Scientist: How does a binder grip a helical surface where exposed leucines lie among acidic and basic side chains? That is the problem posed by this site on the Rop/rom protein.

The target is: MNRNPPYTEASVTKQEKTALNMARFIRSQTLTLLEKLNELDADEQADICESLHDHADELYRSCLARFGDDGENL

The starting minibinder, 89 residues long, is: MSKIEKELANLARLFVKYWSSKVSKARKKIHLSKKDAEKILDSNLEGHDADARRHLRDEGVTEKKIDEYEKVITKEAKKNMAKFLASLN

This is the structural model for those sequences.
Amino acid sequence: MNRNPPYTEASVTKQEKTALNMARFIRSQTLTLLEKLNELDADEQADICESLHDHADELYRSCLARFGDDGENL
Amino acid sequence: MSKIEKELANLARLFVKYWSSKVSKARKKIHLSKKDAEKILDSNLEGHDADARRHLRDEGVTEKKIDEYEKVITKEAKKNMAKFLASLN
């Protein structure tokens, strides 16, 4: 019995791209949330969300460095 | 504008709003000239454009189409930057 995941190498690559896309989405969603919190004048929550966005950006960049194909190229 | 272009423009607007807020908070704590504020926004916009191009390339978008989308992003970002900078003393 195979104890490893049933995924092939191509499937692992697909999961890596999924993680990158999820991290990018989270970063984008924290921007949208920050706008909403500012509209609500929720200053304390907005400060937390700003920090959350900073970490989401850092997370995305870290994922990109680990999983990305030619991720730093322009 | 297409749906994708509208989404890219909205994200560009939010990006500029975020950095404008950071600049405003910094100006309360340290001296930060209007010219310094513009440099911060421009530098971060360059990073945003690079990230957007990378994402579009990963999705298989052609370089020609990526250039078109970048124009949409830059136009929206510059519009919002101008509004913010004009609001500063």

Colleague: It has to accommodate both kinds of chemistry at once. All the structures and binding effects we discuss are computed, and none is measured.

Scientist: In the binder's second helix, R54 rests against the target's L64. Should I prioritize R to E at position 54?

Colleague: No, predicted binding falls below that of the start. The variant has no reliable docked arrangement, so contacts cannot tell us why, though the charge reversal is a plausible cause.

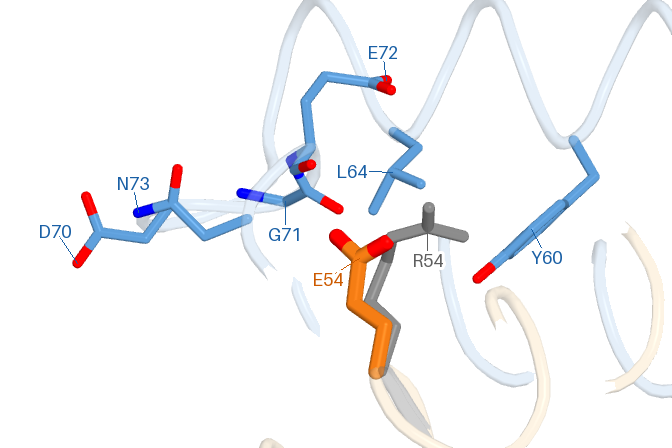
R to E at position 54 is overlaid on the earlier pose, with the old side chain gray, the new one orange and target residues, including Y60, L64 and D70, blue. Throughout, dashed lines are the polar contacts of just the one model drawn; the description keeps to bonds found in a majority of the models.

Scientist: In which direction does R to Y at position 54 push binding?

Colleague: Nowhere much, by prediction, so we keep the starting design. Tyrosine touches the target's L20 as well as L64, without evident benefit.

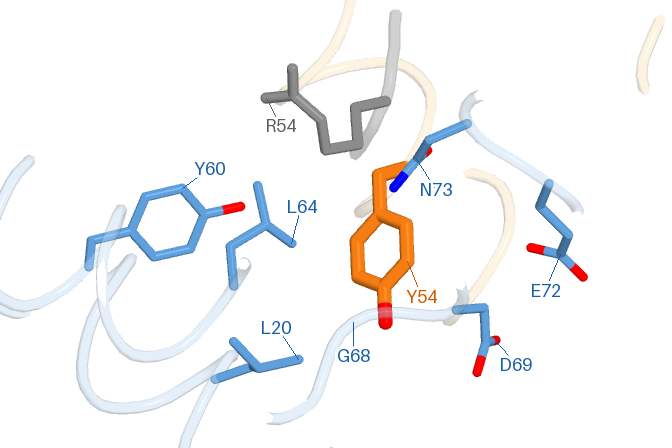
R to Y at position 54 is shown with target L20, Y60 and L64.

Scientist: S21, in the binder's first helix, has no steady partner. What is your verdict on S to R at position 21?

Colleague: A large predicted help, making this the best design so far. Arginine lies against the target's A46 and D47 and forms salt bridges with D47 and E50. Its length probably brings positive charge to an acidic patch that serine cannot reach.

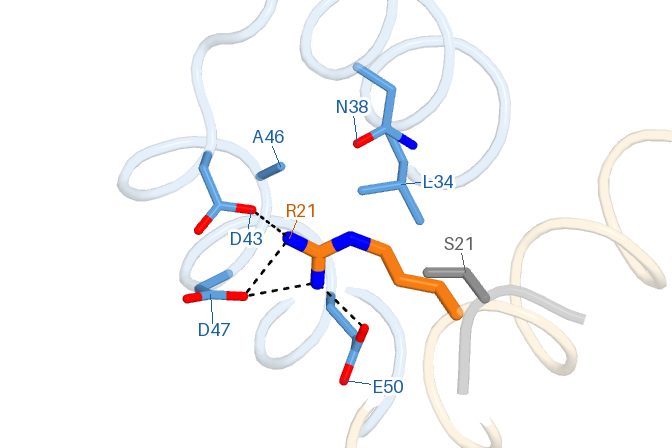
S to R at position 21 is shown with target A46, D47 and E50.

Scientist: The binder's Y18, also in the first helix, contacts target L31, L34, E50 and H53 and hydrogen-bonds to D54. Is Y to H at position 18 worth prioritizing?

Colleague: No, modelled binding falls. Histidine keeps those partners, but the binder's R21 loses its salt bridge to target D47. A smaller, more polar ring may suit the leucines less well.

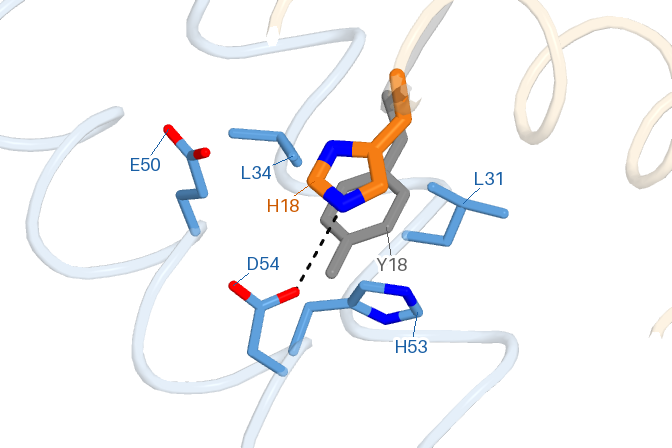
Y to H at position 18 is shown with target L31, L34, H53 and D54.

Scientist: Which way does R to N at position 21 move binding, given arginine's bridges to target D47 and E50?

Colleague: Sharply downward, in the prediction. Asparagine makes no lasting contact, presumably because it lacks both the reach and the charge.

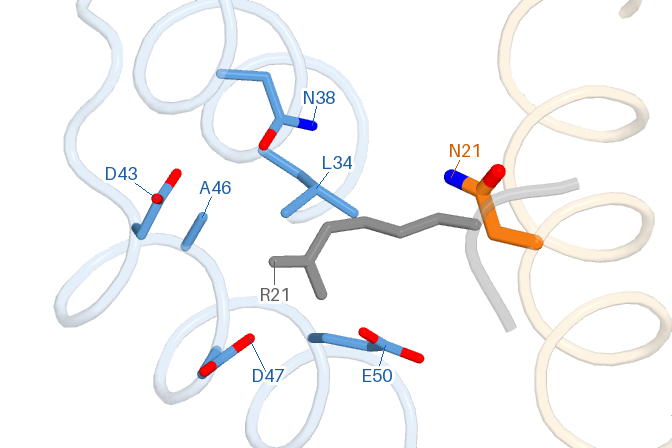
R to N at position 21 is shown with target A46, D47 and E50.

Scientist: L14, in the binder's first helix, sits against target L31 and E35. Is L to W at position 14 a help, a hindrance or neither?

Colleague: A large predicted hindrance. No dependable bound structure emerges, and the rigid, bulky ring may simply not fit.

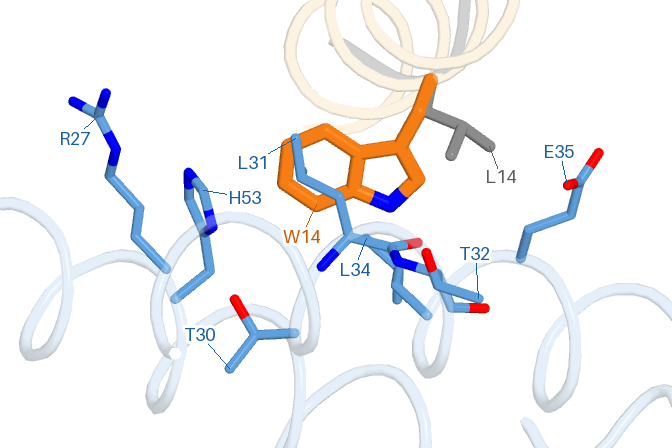
L to W at position 14 is overlaid on the earlier pose near target L31, T32 and E35.

Scientist: One turn along, the binder's K17 now only grazes target E35. Should I favor K to I at position 17?

Colleague: There is no particular reason to, as computed binding is about the same. Isoleucine finds no steady partner, so little seems lost or gained. Lysine stays.

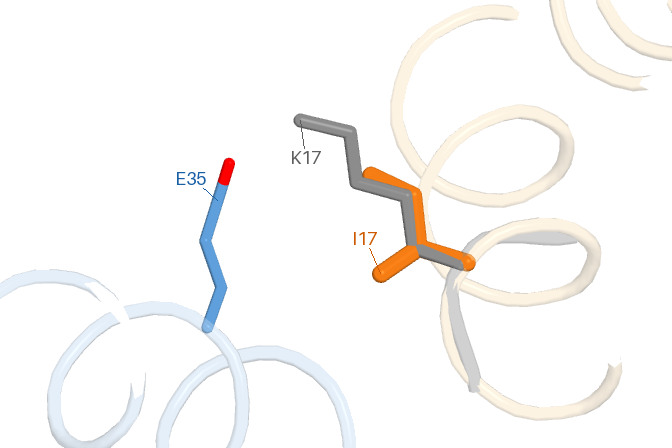
K to I at position 17 is shown with target E35.

Scientist: Back at the leucine beside target L31 and E35, where does L to E at position 14 send binding?

Colleague: Far downward, as modelled, with no trustworthy placement on the target. Repulsion from the target's E35 is a reasonable guess.

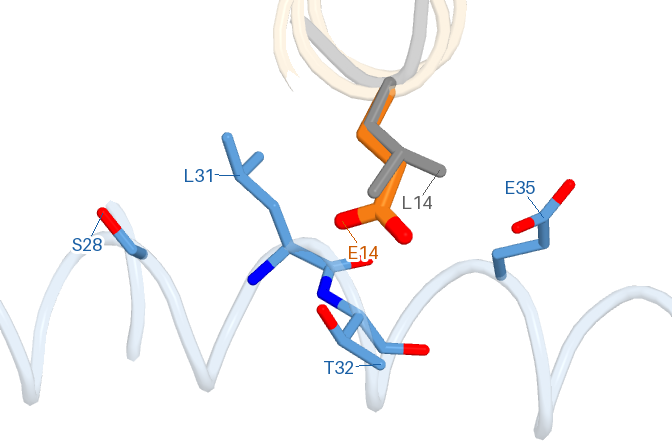
L to E at position 14 is overlaid on the earlier pose near target L31 and E35.

Scientist: And your verdict on L to I at position 14, facing the same pair?

Colleague: A major hindrance to predicted binding. Isoleucine still touches both, but the binder's L11, R21 and K22 lose packing against target S28, A46 and E50, respectively. Branching next to the backbone may shift how the helix sits.

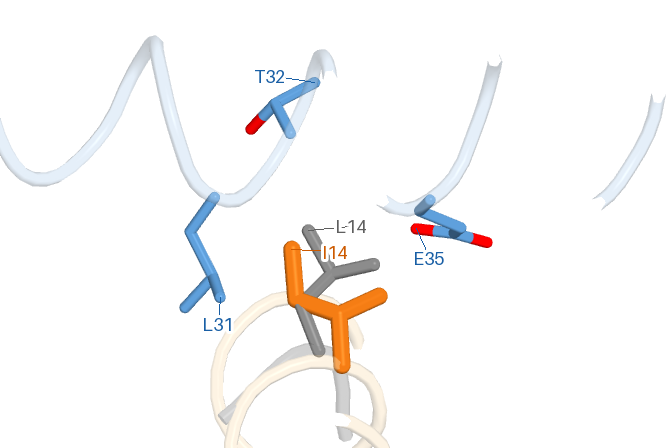
L to I at position 14 is shown with target L31, T32 and E35.

Scientist: The binder's R21 rests on target A46 and pairs with D47 and E50. Does R to E at position 21 deserve priority?

Colleague: No, predicted binding drops steeply, so arginine stays. The variant settles into no convincing complex, probably because glutamate brings negative charge to a patch that is already acidic.

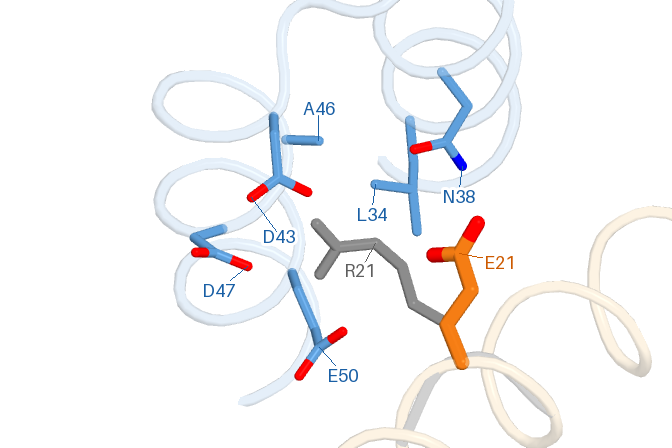
R to E at position 21 is overlaid on the earlier pose near target D43, D47 and E50.

Scientist: K29, farther along the binder's first helix, makes no regular contact. In which direction does K to H at position 29 push binding?

Colleague: Nowhere; expected binding is essentially unchanged. Histidine also stays clear of the target, which probably explains why.

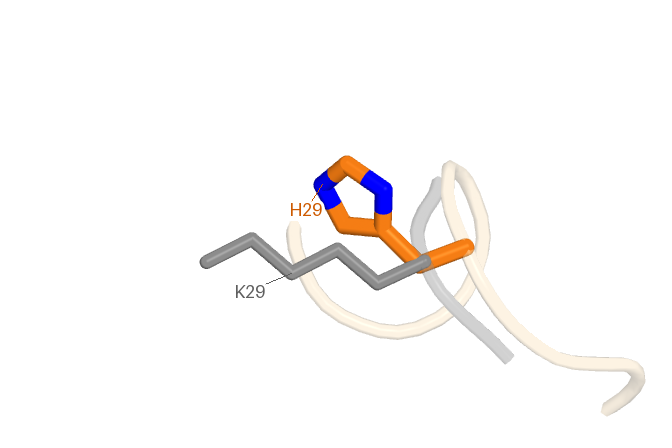
K to H at position 29 is shown with no target residue near enough to draw.

Scientist: The binder's Y18 still covers target L31, L34, E50 and H53 and bonds to D54. Does Y to L at position 18 help, hinder or do neither?

Colleague: It helps, by prediction, so L18 joins R21 in the best design so far. Leucine keeps the four packing partners and gives up the hydrogen bond, while the binder's R21 gains one to the backbone of target D43. Nonpolar fit seems to matter more here than bonding to D54.

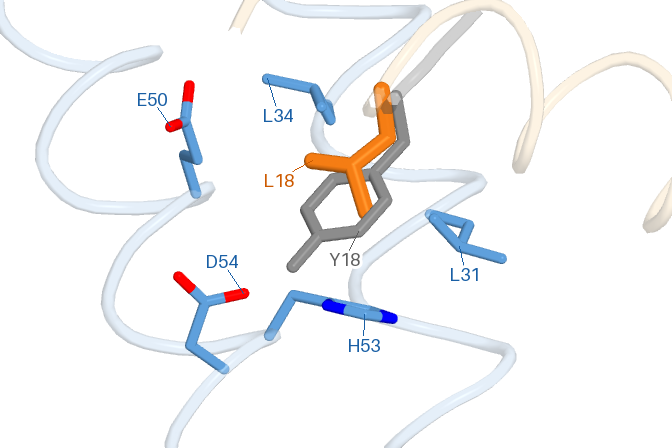
Y to L at position 18 is shown with target L31, L34, E50, H53 and D54.

Scientist: In that design, the binder's K17 has no steady partner. Should I prioritize K to M at position 17?

Colleague: Yes, computed binding rises, and M17 is carried forward. Methionine lies against target L34 and E35. The binder's R21 gains contact with L34 and a hydrogen bond to target N38, although its L18 lets go of L34. A flexible, nonpolar chain probably covers this edge of the leucine patch well.

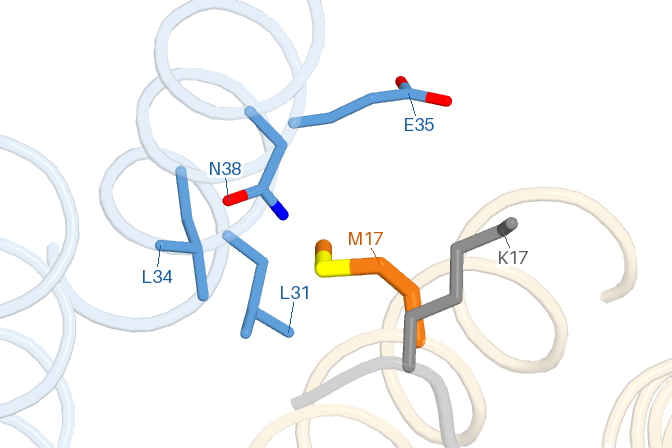
K to M at position 17 is shown with target L34, E35 and N38.

Scientist: F15, in the binder's first helix, just brushes target L31. Which way does F to E at position 15 take binding?

Colleague: Neither way; predicted binding holds level. Glutamate touches L31 and pairs with target R27, but the binder's D51 loses its own bridge to R27. That looks like an even trade.

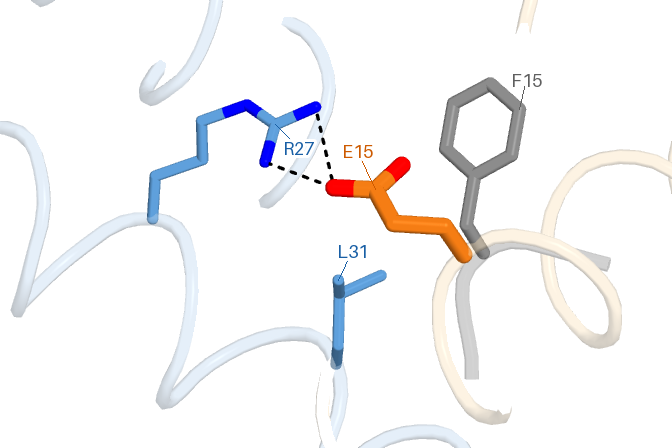
F to E at position 15 is shown with target R27 and L31.

Scientist: With methionine resting on target L34 and E35, how do you judge M to V at position 17?

Colleague: A hindrance, in the model, so methionine stays. Valine only skims target N38 and is probably too short to cover the same surface.

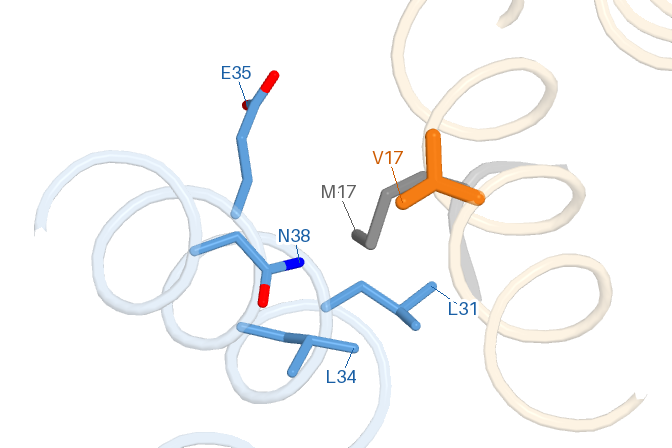
M to V at position 17 is shown with target L34, E35 and N38.

Scientist: A50, in the binder's second helix, has a glancing contact with L74 in a target loop. Would you prioritize A to L at position 50?

Colleague: Nothing argues for it, since predicted binding is about the same. Leucine finds no stable contact, so its extra surface apparently goes unused.

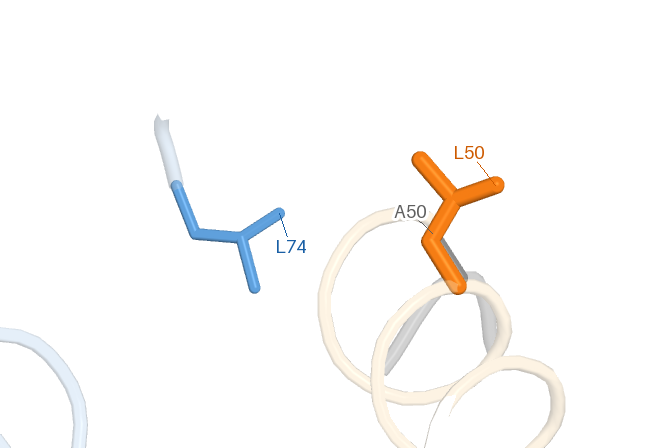
A to L at position 50 is shown with target L74.

Scientist: The binder's L14 still meets target L31 and E35. Where does L to R at position 14 push binding?

Colleague: Modelled binding is about equal, and leucine stays. Arginine keeps both contacts, hydrogen-bonds to target T32 and forms a salt bridge with E35. Its flexible stem may stand in for leucine, with a charge that suits the acidic neighbor.

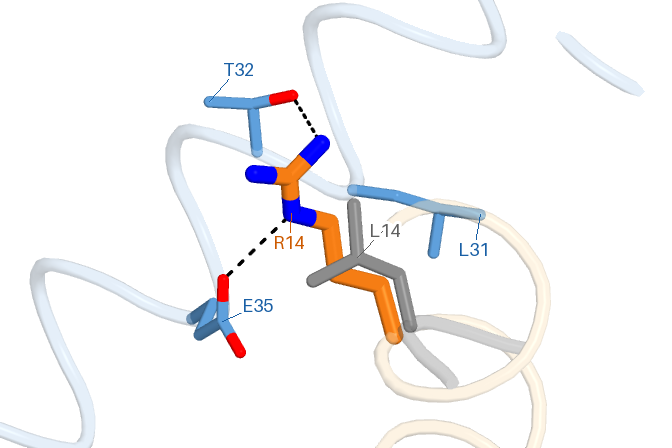
L to R at position 14 is shown with target L31, T32 and E35.

Scientist: L11, in the binder's first helix, lightly touches target S28 and L31. Is L to F at position 11 a help, a hindrance or neither?

Colleague: Neither, really; predicted binding stays put. Phenylalanine settles against S28, but that small polar residue probably offers a ring little to bury.

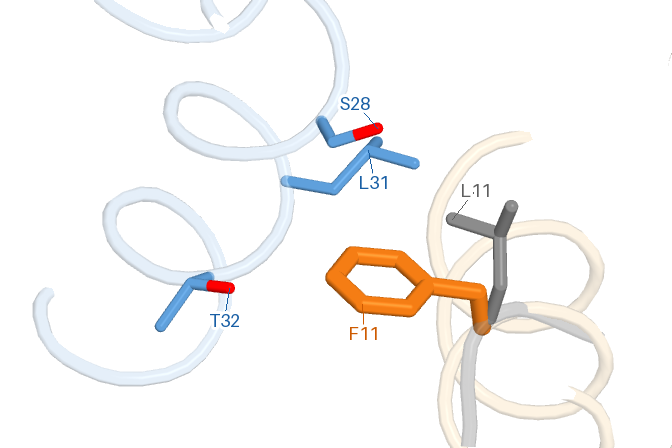
L to F at position 11 is shown with target S28, L31 and T32.

Scientist: Which design comes out best overall?

Colleague: The one with three substitutions: S to R at position 21, Y to L at position 18 and K to M at position 17. It is predicted to bind far better than the start, with a confidently modelled interface.

Its sequence is: MSKIEKELANLARLFVMLWSRKVSKARKKIHLSKKDAEKILDSNLEGHDADARRHLRDEGVTEKKIDEYEKVITKEAKKNMAKFLASLN

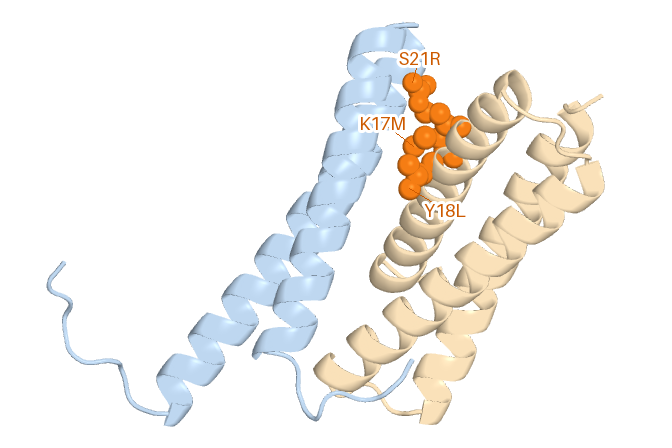
The final complex shows the target in pale blue and the binder in pale orange, with side chains that differ from the start as orange spheres.

Scientist: So what does this target want from a binder?

Colleague: The predictions favor a first helix that covers the target's L31 and L34 with nonpolar side chains and meets its acids with positive ones. Arginine at binder position 21 gives the largest gain, reaching target D47 and E50. The binder's K22 and K25 add bridges to the same acidic stretch, and its R13 pairs with target E35. Leucine is favored at position 18 and methionine at 17, while position 14 takes leucine or arginine. On the second helix, the binder's D51 pairs with target R24 and R27, and its R54 lies on target L64, where tyrosine is also tolerated.

The predictions argue against glutamate at binder positions 14, 21 and 54, short polar side chains at 21, tryptophan or isoleucine at 14, histidine at 18 and valine at 17.